A binder for this Mutator family transposase from Spirochaeta thermophila faces a mixed chemical problem. The site offers strand edges that need backbone hydrogen bonds, nonpolar patches that need covering, and charged side chains that compete with water for partners. All structures and outcomes here are computed, so any change in binding is a forecast rather than a measurement.

Target sequence: MLDGVWGKLRGKGRRGLVVLSAVGVKEDGSHELLDWVVAEREDRASYERLLTRLYERGLHEVELVVADEAEGIWQAVETVYPEAKKQVCLWHLERTLERTLLNELRGKEKRHVQEMRRAFRDAYRKLLAAREKEEAEKALEGFWKEWGARAPRMSAALLWRKDRLFSYLELPYEWKEKVRTNALVENLFRHMRTFLRRYPGYMSRAHADEAVGLYVVGMQIHSQCGRRTPYQLQLNFNTPP

Starting minibinder: MSIVLFIKEEQRRAHFREPFKELLAEYGQLSEELIEFLLDEAKKLNAYFGIYMQVRYQLRRGEFRWRR

Here is the predicted structure of the unmutated complex.
């Protein structure tokens, strides 16, 4: 998420621009930025532009797409990568469900609300402990039986996403762990957010594009070569094989 | 806002071939041999985007040198 960049891009106010990015997860579970677009809105058309550019550049097969639910994202994915499995981001979903739960418990005693939040977090963690689809479906039924009457709105919100909740369980172990542990989103956002905080204000779209690109080069090299900064590592392509 | 794609190595390599070609052509350095070398280096480092951006950076500064 690049919320801090909105106010620093050229244009008027915070309604100017957003950056949409596509991050690839490799077989070993590490990640790599694939491409990005700068857009005026986070909508189906913007996601279709990003995905279509990936496809036109040779990325024809995608095993799984993980995304936070935004307007038109799944339609865009279905249009460009109809064979890809679709997975809601489990990190964002937890926050969404907890927010729904808190709204549903508005006006209740604070101690009761805190107990329900802890119970939800434990139940969500238990739900994600499933290792196979059959086990996951049983866990989902158990979740509904426990929570359906206690928090019907939160429970309904979970059930509305059931078809995209466990798509990741069909993947190899390394990939299943990346989706289940939420590590992908947290690591990516943390590094990007830290970098963008230090960027000077009043940058153009072209400067934003280059700055993100340079940061990502440093981040990729850093993850492979230790904790070196981007400015301390240079690649030499003059060396013969 | 990010979308996350789980993709196999072959698809990542295929995705970056065209960007490398376009980049090298822009600077008059288009060579199938160089493209394959860069893709092989990117595979070795498991960092296709990283290598692409480093090459782009060096080309923009006039510092990119490659000999067979």
């Amino acid at each position: 998420m690049l919320d801090g960049v909105w106010g620093k891009l050229r244009g008027k106010g915070r309604r100017g621009l957003v950056v949409l990015s596509a991050v690839g997860v490799k077989e070993d579970g590490s990640h790599e930025l694939l491409d990005w677009v700068v857009a005026e809105r986070e909508d189906r058309a913007s996601y279709e532009r990003l995905l279509t550019r990936l496809y036109e550049r040779g990325l024809h097969e995608v095993e799984l797409v993980v995304a936070d639910e935004a307007e038109g994202i799944w339609q865009a994915v279905e249009t460009v990568y109809p064979e890809a499995k679709k997975q809601v981001c489990l990190w964002h979903l937890e926050r969404t469900l907890e927010r729904t739960l808190l709204n549903e418990l508005r006006g209740k005693e604070k101690r009761h609300v805190q107990e329900m939040r802890r119970a939800f977090r434990d139940a969500y963690r238990k739900l994600l402990a499933a290792r196979e689809k059959e086990e996951a479906e049983k866990a989902l039924e158990g979740f509904w039986k426990e929570w359906g009457a206690r928090a019907p709105r939160m429970s309904a919100a979970l059930l509305w996403r059931k078809d995209r909740l466990f798509s990741y369980l069909e993947l190899p172990y390394e990939w299943k762990e990346k989706v289940r542990t939420n590590a992908l989103v947290e690591n990516l956002f943390r590094h990007m957010r830290t970098f963008l905080r230090r960027y000077p204000g009043y940058m153009s779209r072209a400067h934003a594009d280059e700055a993100v690109g340079l940061y990502v080069v440093g981040m990729q090299i850093h993850s492979q070569c230790g904790r070196r900064t981007p400015y301390q590592l240079q690649l030499n392509f003059n060396t013969p094989p | 806002m990010s979308i996350v794609l789980f993709i196999k190595e072959e698809q990542r390599r295929a995705h970056f071939r065209e960007p490398f070609k376009e980049l090298l052509a822009e600077y008059g350095q288009l060579s199938e041999e160089l493209i394959e070398f860069l893709l092989d280096e990117a595979k070795k480092l498991n960092a296709y985007f990283g290598i692409y951006m480093q090459v782009r950076y060096q080309l923009r500064r006039g510092e990119f040198r490659w000999r067979r």

The binder has a strand followed by three helices. Replacements always refer to the binder, and each trial is compared with the running best, initially the starting design.

## Trial 1: L5W

Binder L5 hydrogen-bonds along the strand to target V23 and V25 and touches L34, V62 and V65. What does L5W do?

Prediction: It comes out about level and is not kept. Tryptophan reaches target A22, L51, L54, L59 and Y81, but the V23 bond goes, as do binder F6's backbone bonds to target E63 and L64. Extra packing may be offset by poorer strand pairing.

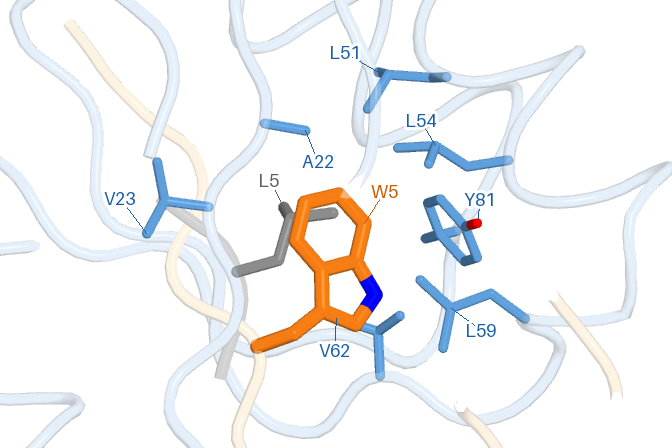
L5W near target A22, L51, L54 and Y81, with the old side chain gray, the new one orange and target residues blue. In every panel, a dashed line is a polar contact in that particular model; the description keeps to bonds found in a majority of the models.

## Trial 2: E9F

E9, in the binder's first helix, makes a backbone hydrogen bond to target E27. How does E9F fare?

Prediction: The variant falls behind, with no reliable placement on the target. An aromatic ring may suit this charged loop poorly, though a backbone contact alone does not explain the result.

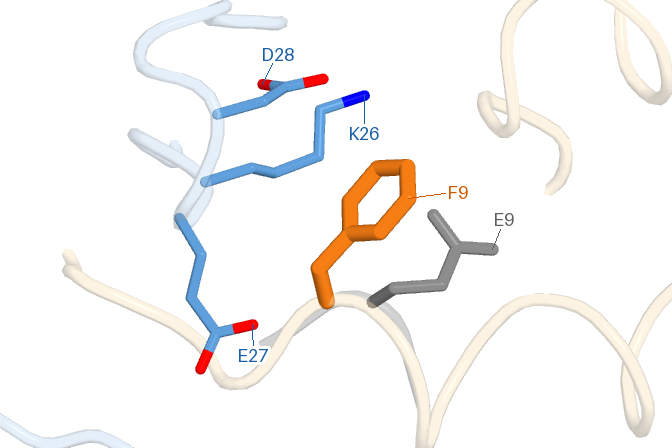
E9F beside target K26, E27 and D28.

## Trial 3: F16K and L45I

Binder F16, in the first helix, rests on target L34, while L45, in the second, grazes target Q224 and L235. What follows from F16K with L45I?

Prediction: The pair comes out behind, and its position is uncertain. Lysine may be a poor partner for leucine, but the two effects cannot be separated.

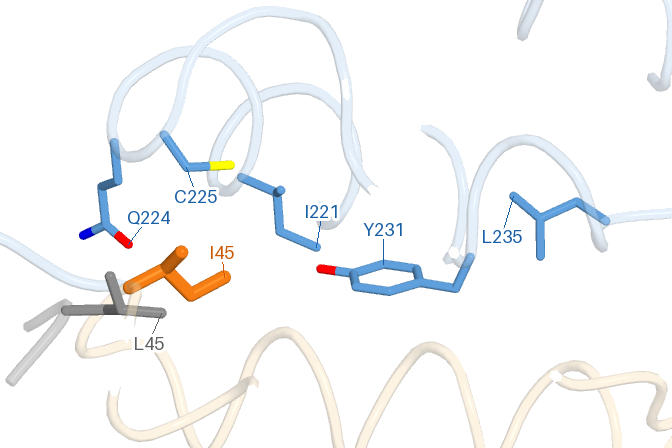
L45I near target Q224, Y231 and L235.

## Trial 4: L45E

Binder L45 only brushes target Q224 and L235. What happens with L45E?

Prediction: It comes out far ahead and becomes the running best. Glutamate forms a salt bridge with target R228, and binder R12 no longer sits in close repulsion with target K26. Trading a little-used nonpolar group for a complementary charge probably helps.

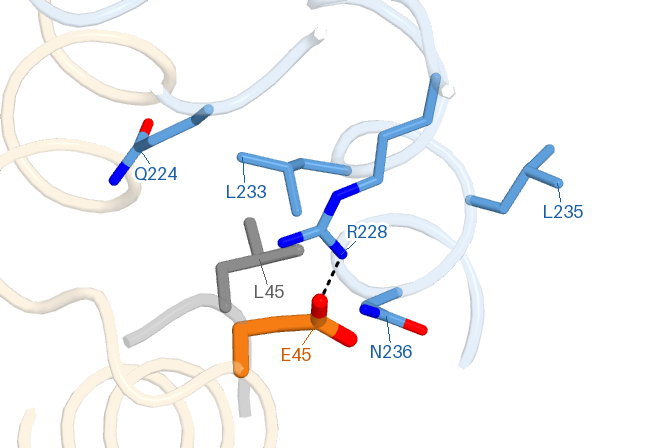
L45E with target Q224, R228 and L235.

## Trial 5: M53W

M53, in the binder's third helix, lies against target V217. Does M53W change the standing?

Prediction: The two designs finish roughly even, so methionine stays. Tryptophan adds target W36 and G213 to its contacts, suggesting that there is room for bulk here but little reward.

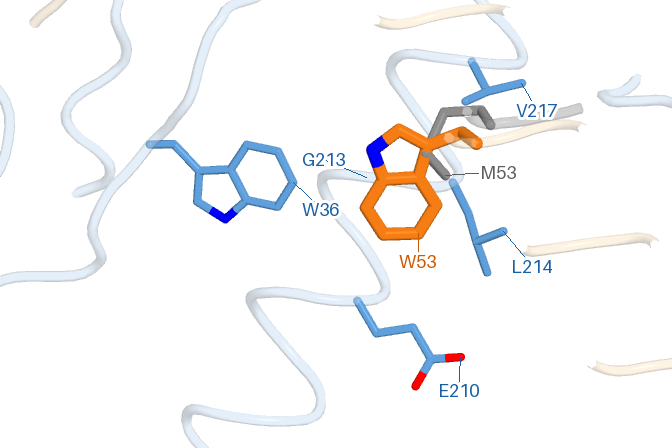
M53W among target W36, G213 and V217.

## Trial 6: R12Q and R67N

Binder R12, in the first helix, leans on target K26 and forms salt bridges with E27 and E32. In the binder's tail, R67 skims target P240. How do R12Q and R67N fare together?

Prediction: They land far behind. Q12 hydrogen-bonds to target K26 and E32, N67 remains peripheral, and binder N46 loses its bonds to target K26 and D28. The missing salt bridges are a likely cause, although R12Q is not tested alone.

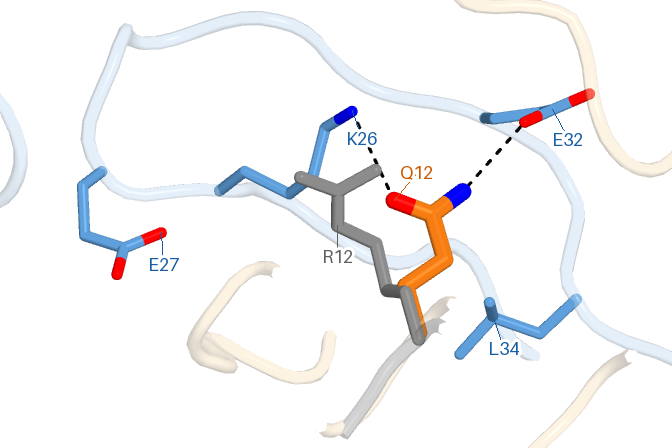
R12Q with target K26, E27, E32 and L34.

## Trial 7: I7Q and G50T

On the binder's strand, I7 bonds to the backbone of target V25 and nestles against L34, L59 and V62. G50, early in the third helix, has no lasting contact. What do I7Q and G50T bring?

Prediction: This variant comes out far behind, and the binder shifts. Q7 makes only glancing contacts, while T50 gains a backbone bond to target E32. A polar group may suit the nonpolar patch badly, but either replacement could contribute.

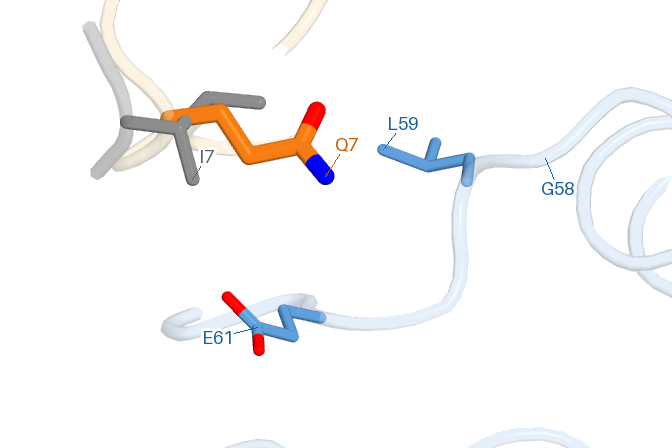
I7Q near target G58, L59 and E61, with the old binder laid onto the new pose.

## Trial 8: E18L and E41Q

Binder E18, in the first helix, lightly touches target R57, and E41, in the second, has no regular partner. Where do E18L and E41Q leave the design?

Prediction: It ends up far behind, without a dependable docking position. Both replacements remove negative charge, which might matter, but the sparse contacts do not explain the drop.

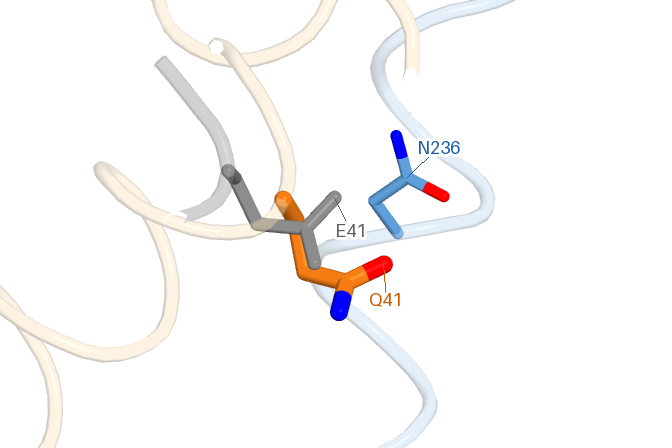
E41Q near target N236, with the variant laid onto the earlier design's pose.

## Trial 9: F16H

Binder F16 covers target L34. What is the effect of F16H?

Prediction: Histidine comes out far behind. It hydrogen-bonds to target E32 but leaves L34, and the binder's R12 and E22 lose salt bridges to target E27 and R57, respectively. Together with the lysine variant, this suggests that position 16 needs a nonpolar group.

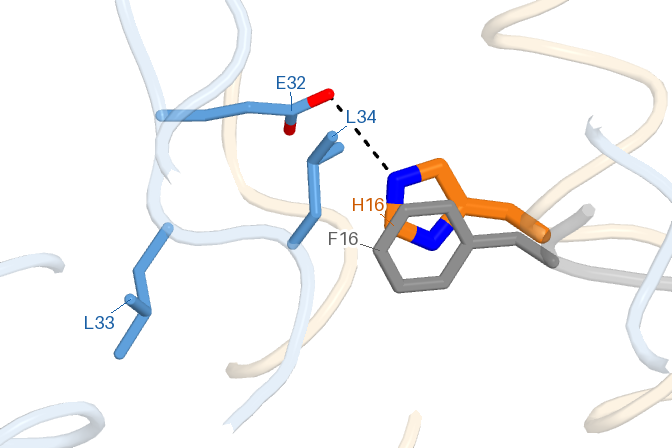
F16H beside target E32, L33 and L34.

## Trial 10: F37I

F37, in the binder's second helix, sits against target P241. How does F37I compare?

Prediction: It trails far behind, and no trustworthy arrangement emerges. A flat ring may fit against proline, or support the binder's own fold, better than branched isoleucine does.

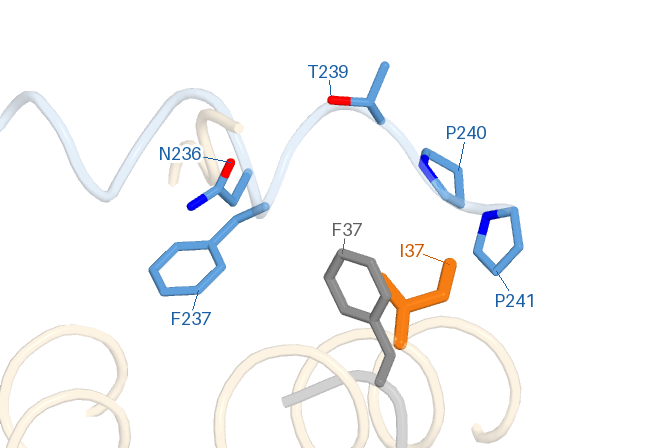
F37I near target F237, P240 and P241, with the variant laid onto the earlier design's pose.

## Trial 11: S2H

S2, on the binder's strand, hydrogen-bonds to target S21 and the backbone of L2, and touches F189. What does S2H do?

Prediction: The design drops far behind. Histidine keeps the contact with target F189 but neither bond, so a small hydroxyl-bearing side chain probably fits this end of the strand better.

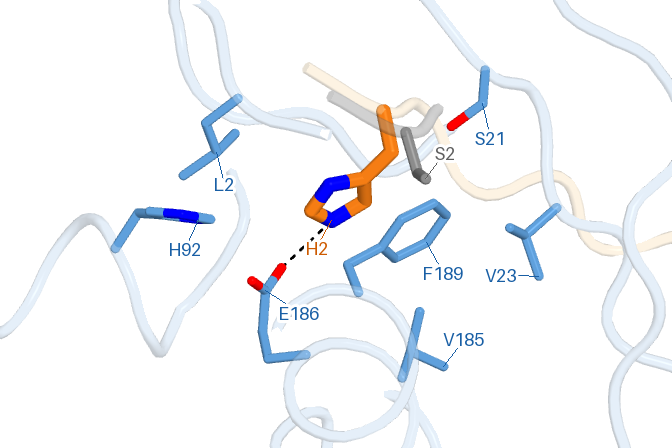
S2H among target L2, S21 and F189.

## Trial 12: G50V

Binder G50 has no side chain and no persistent partner. What comes of G50V?

Prediction: Valine comes out behind, despite a new contact with target Q220. The contacts do not explain this. Branching close to the backbone, shared with the earlier threonine, may sit poorly in this helix.

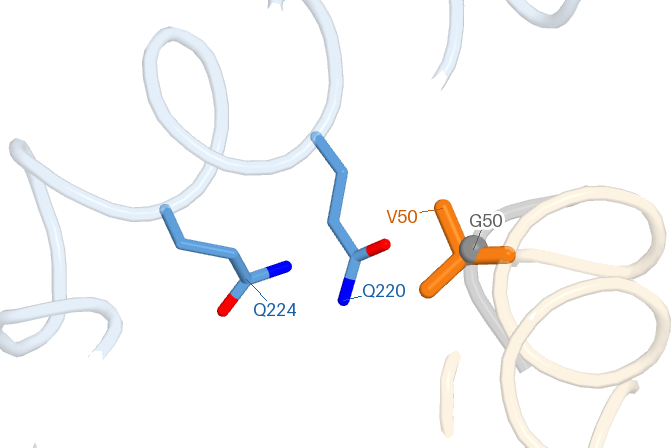
G50V near target Q220 and Q224.

## Trial 13: H15Y and P19A

In the binder's first helix, H15 bonds to the backbone of target L34 and touches L34, L54, R57 and L59. Binder P19 also meets target R57. How do H15Y and P19A fare?

Prediction: The pair moves ahead and is carried forward. Y15 hydrogen-bonds to target D35 and R57 while still covering L54 and L59, and A19 stays against R57. Tyrosine plausibly serves both polar and nonpolar neighbors, and alanine may steady the helix, but neither can be credited alone.

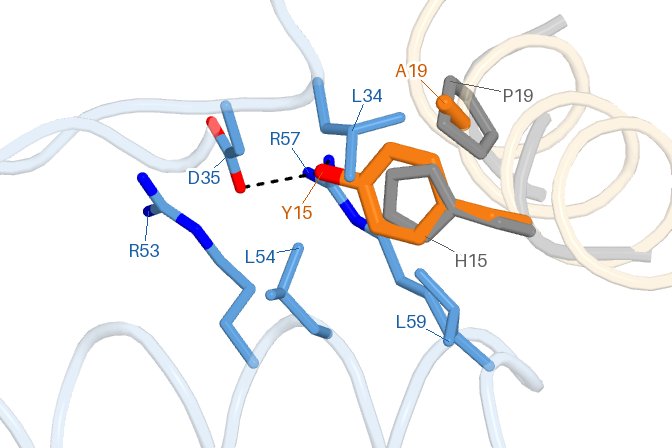
H15Y and P19A with target D35, L54, R57 and L59.

## Trial 14: R56S and W66M

Binder R56, in the third helix, forms a salt bridge with target D209. In the tail, W66 lies on target F237 and bonds to its backbone. What follows from R56S with W66M?

Prediction: They come out behind. S56 finds no stable partner, and M66 touches target F237 without the hydrogen bond. Either lost interaction could account for the decline.

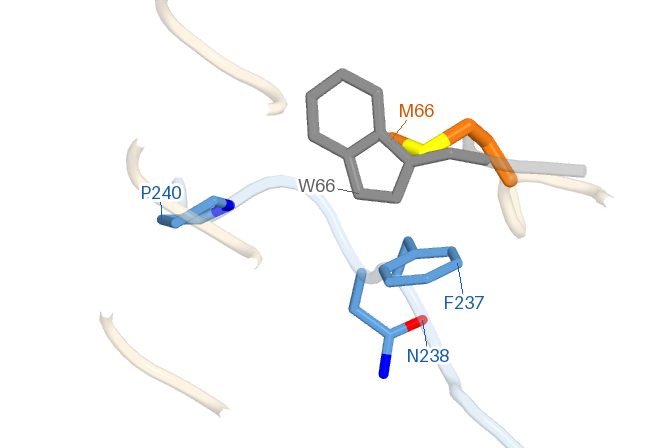
W66M beside target F237, N238 and P240.

## Trial 15: I7P

Binder I7 pairs with the backbone of target V25 and contacts L34, L59 and V62. Where does I7P rank?

Prediction: It is about level and is not adopted. Proline touches target G24 and L34, but the V25 bond and binder F6's backbone bonds disappear. The contacts leave this tolerance unexplained, though proline, unlike the earlier glutamine, stays nonpolar.

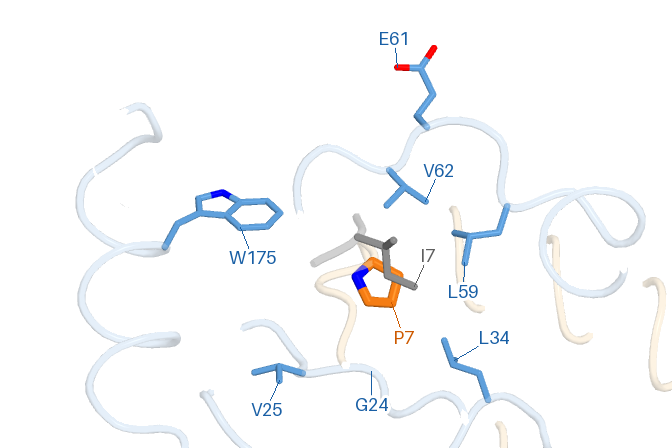
I7P near target G24, V25 and L34.

## Trial 16: G50P

In the running best, G50 grazes target E32 and Q220. What does G50P do?

Prediction: Proline comes out ahead and joins the running best. Its own contacts remain as faint as glycine's, while binder Y15 gains packing and a hydrogen bond with target L34. Proline often suits a helix's first turn, so it may fix the backbone in a way valine and threonine do not.

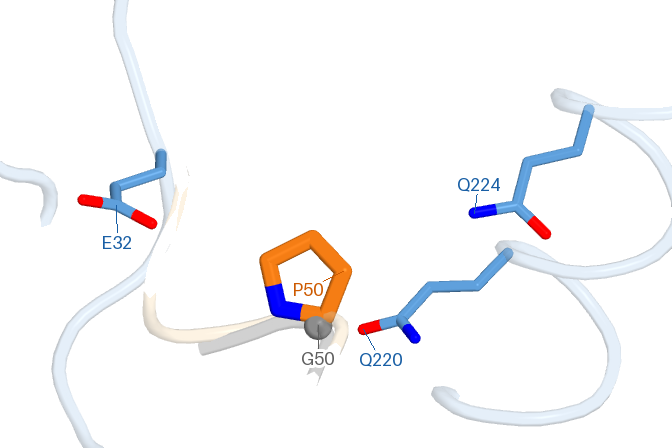
G50P near target E32, Q220 and Q224.

## Trial 17: K8L and R12Q

K8, in the loop after the binder's strand, brushes target E27, E63 and W175. Binder R12 touches target K26 and forms salt bridges with E27 and E32. How do K8L and R12Q fare?

Prediction: The pair finishes far behind. L8 settles against target E27 and W175, while Q12 keeps a hydrogen bond to E32 without the salt bridges. Both variants containing R12Q fall steeply, which implicates the lost charge without isolating it.

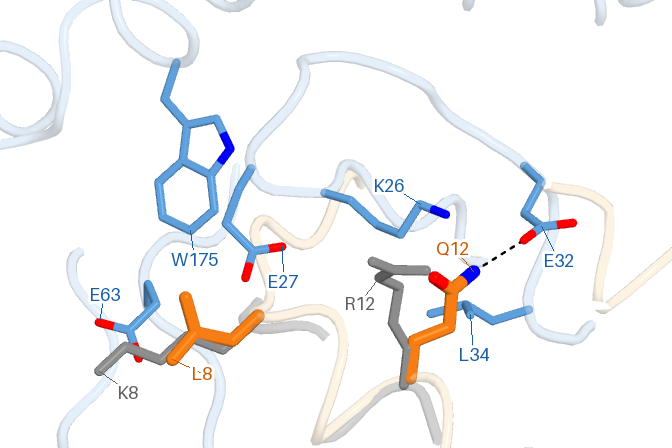
R12Q and K8L with target E27, E32 and W175.

## What the target wants

The overall best carries L45E, H15Y, P19A and G50P. It comes out far ahead of the start in the prediction, with a confidently modelled interface.

Final sequence: MSIVLFIKEEQRRAYFREAFKELLAEYGQLSEELIEFLLDEAKKENAYFPIYMQVRYQLRRGEFRWRR

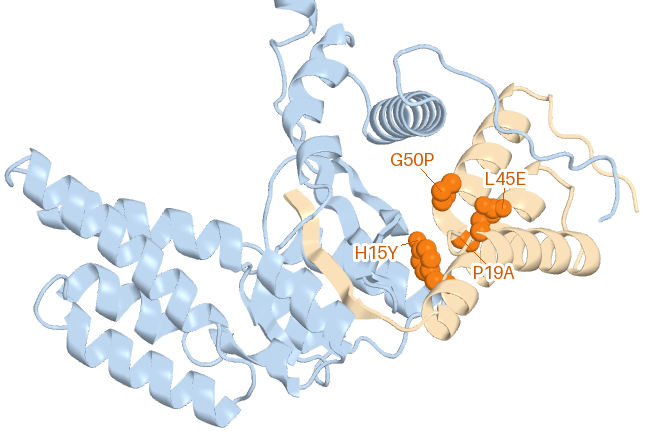
The final complex, with the target pale blue, the binder pale orange and side chains that differ from the start as orange spheres.

The predictions favor a binder strand paired with target S21, V23, V25, L64 and V66, with serine at position 2 and nonpolar side chains at 3 through 7. In the first helix they favor arginine at 12 facing target E27 and E32, phenylalanine at 16 on L34, and tyrosine at 15, tested alongside alanine at 19, reaching D35 and R57.

Elsewhere they favor phenylalanine at 37 against target P241, proline at 50 and glutamate at 45, although that glutamate's salt bridge to target R228 is not a steady contact in the final model. Binder F49, M53 and Y57 cover the target helix around V216 and V217, with R56 pairing with target D209.

The predictions argue against polar replacements at 16, histidine at 2, phenylalanine at 9, isoleucine at 37, valine at 50 and, less directly, removing the charge at 12. Tryptophan at 5 or 53 adds contacts without any clear gain in predicted binding.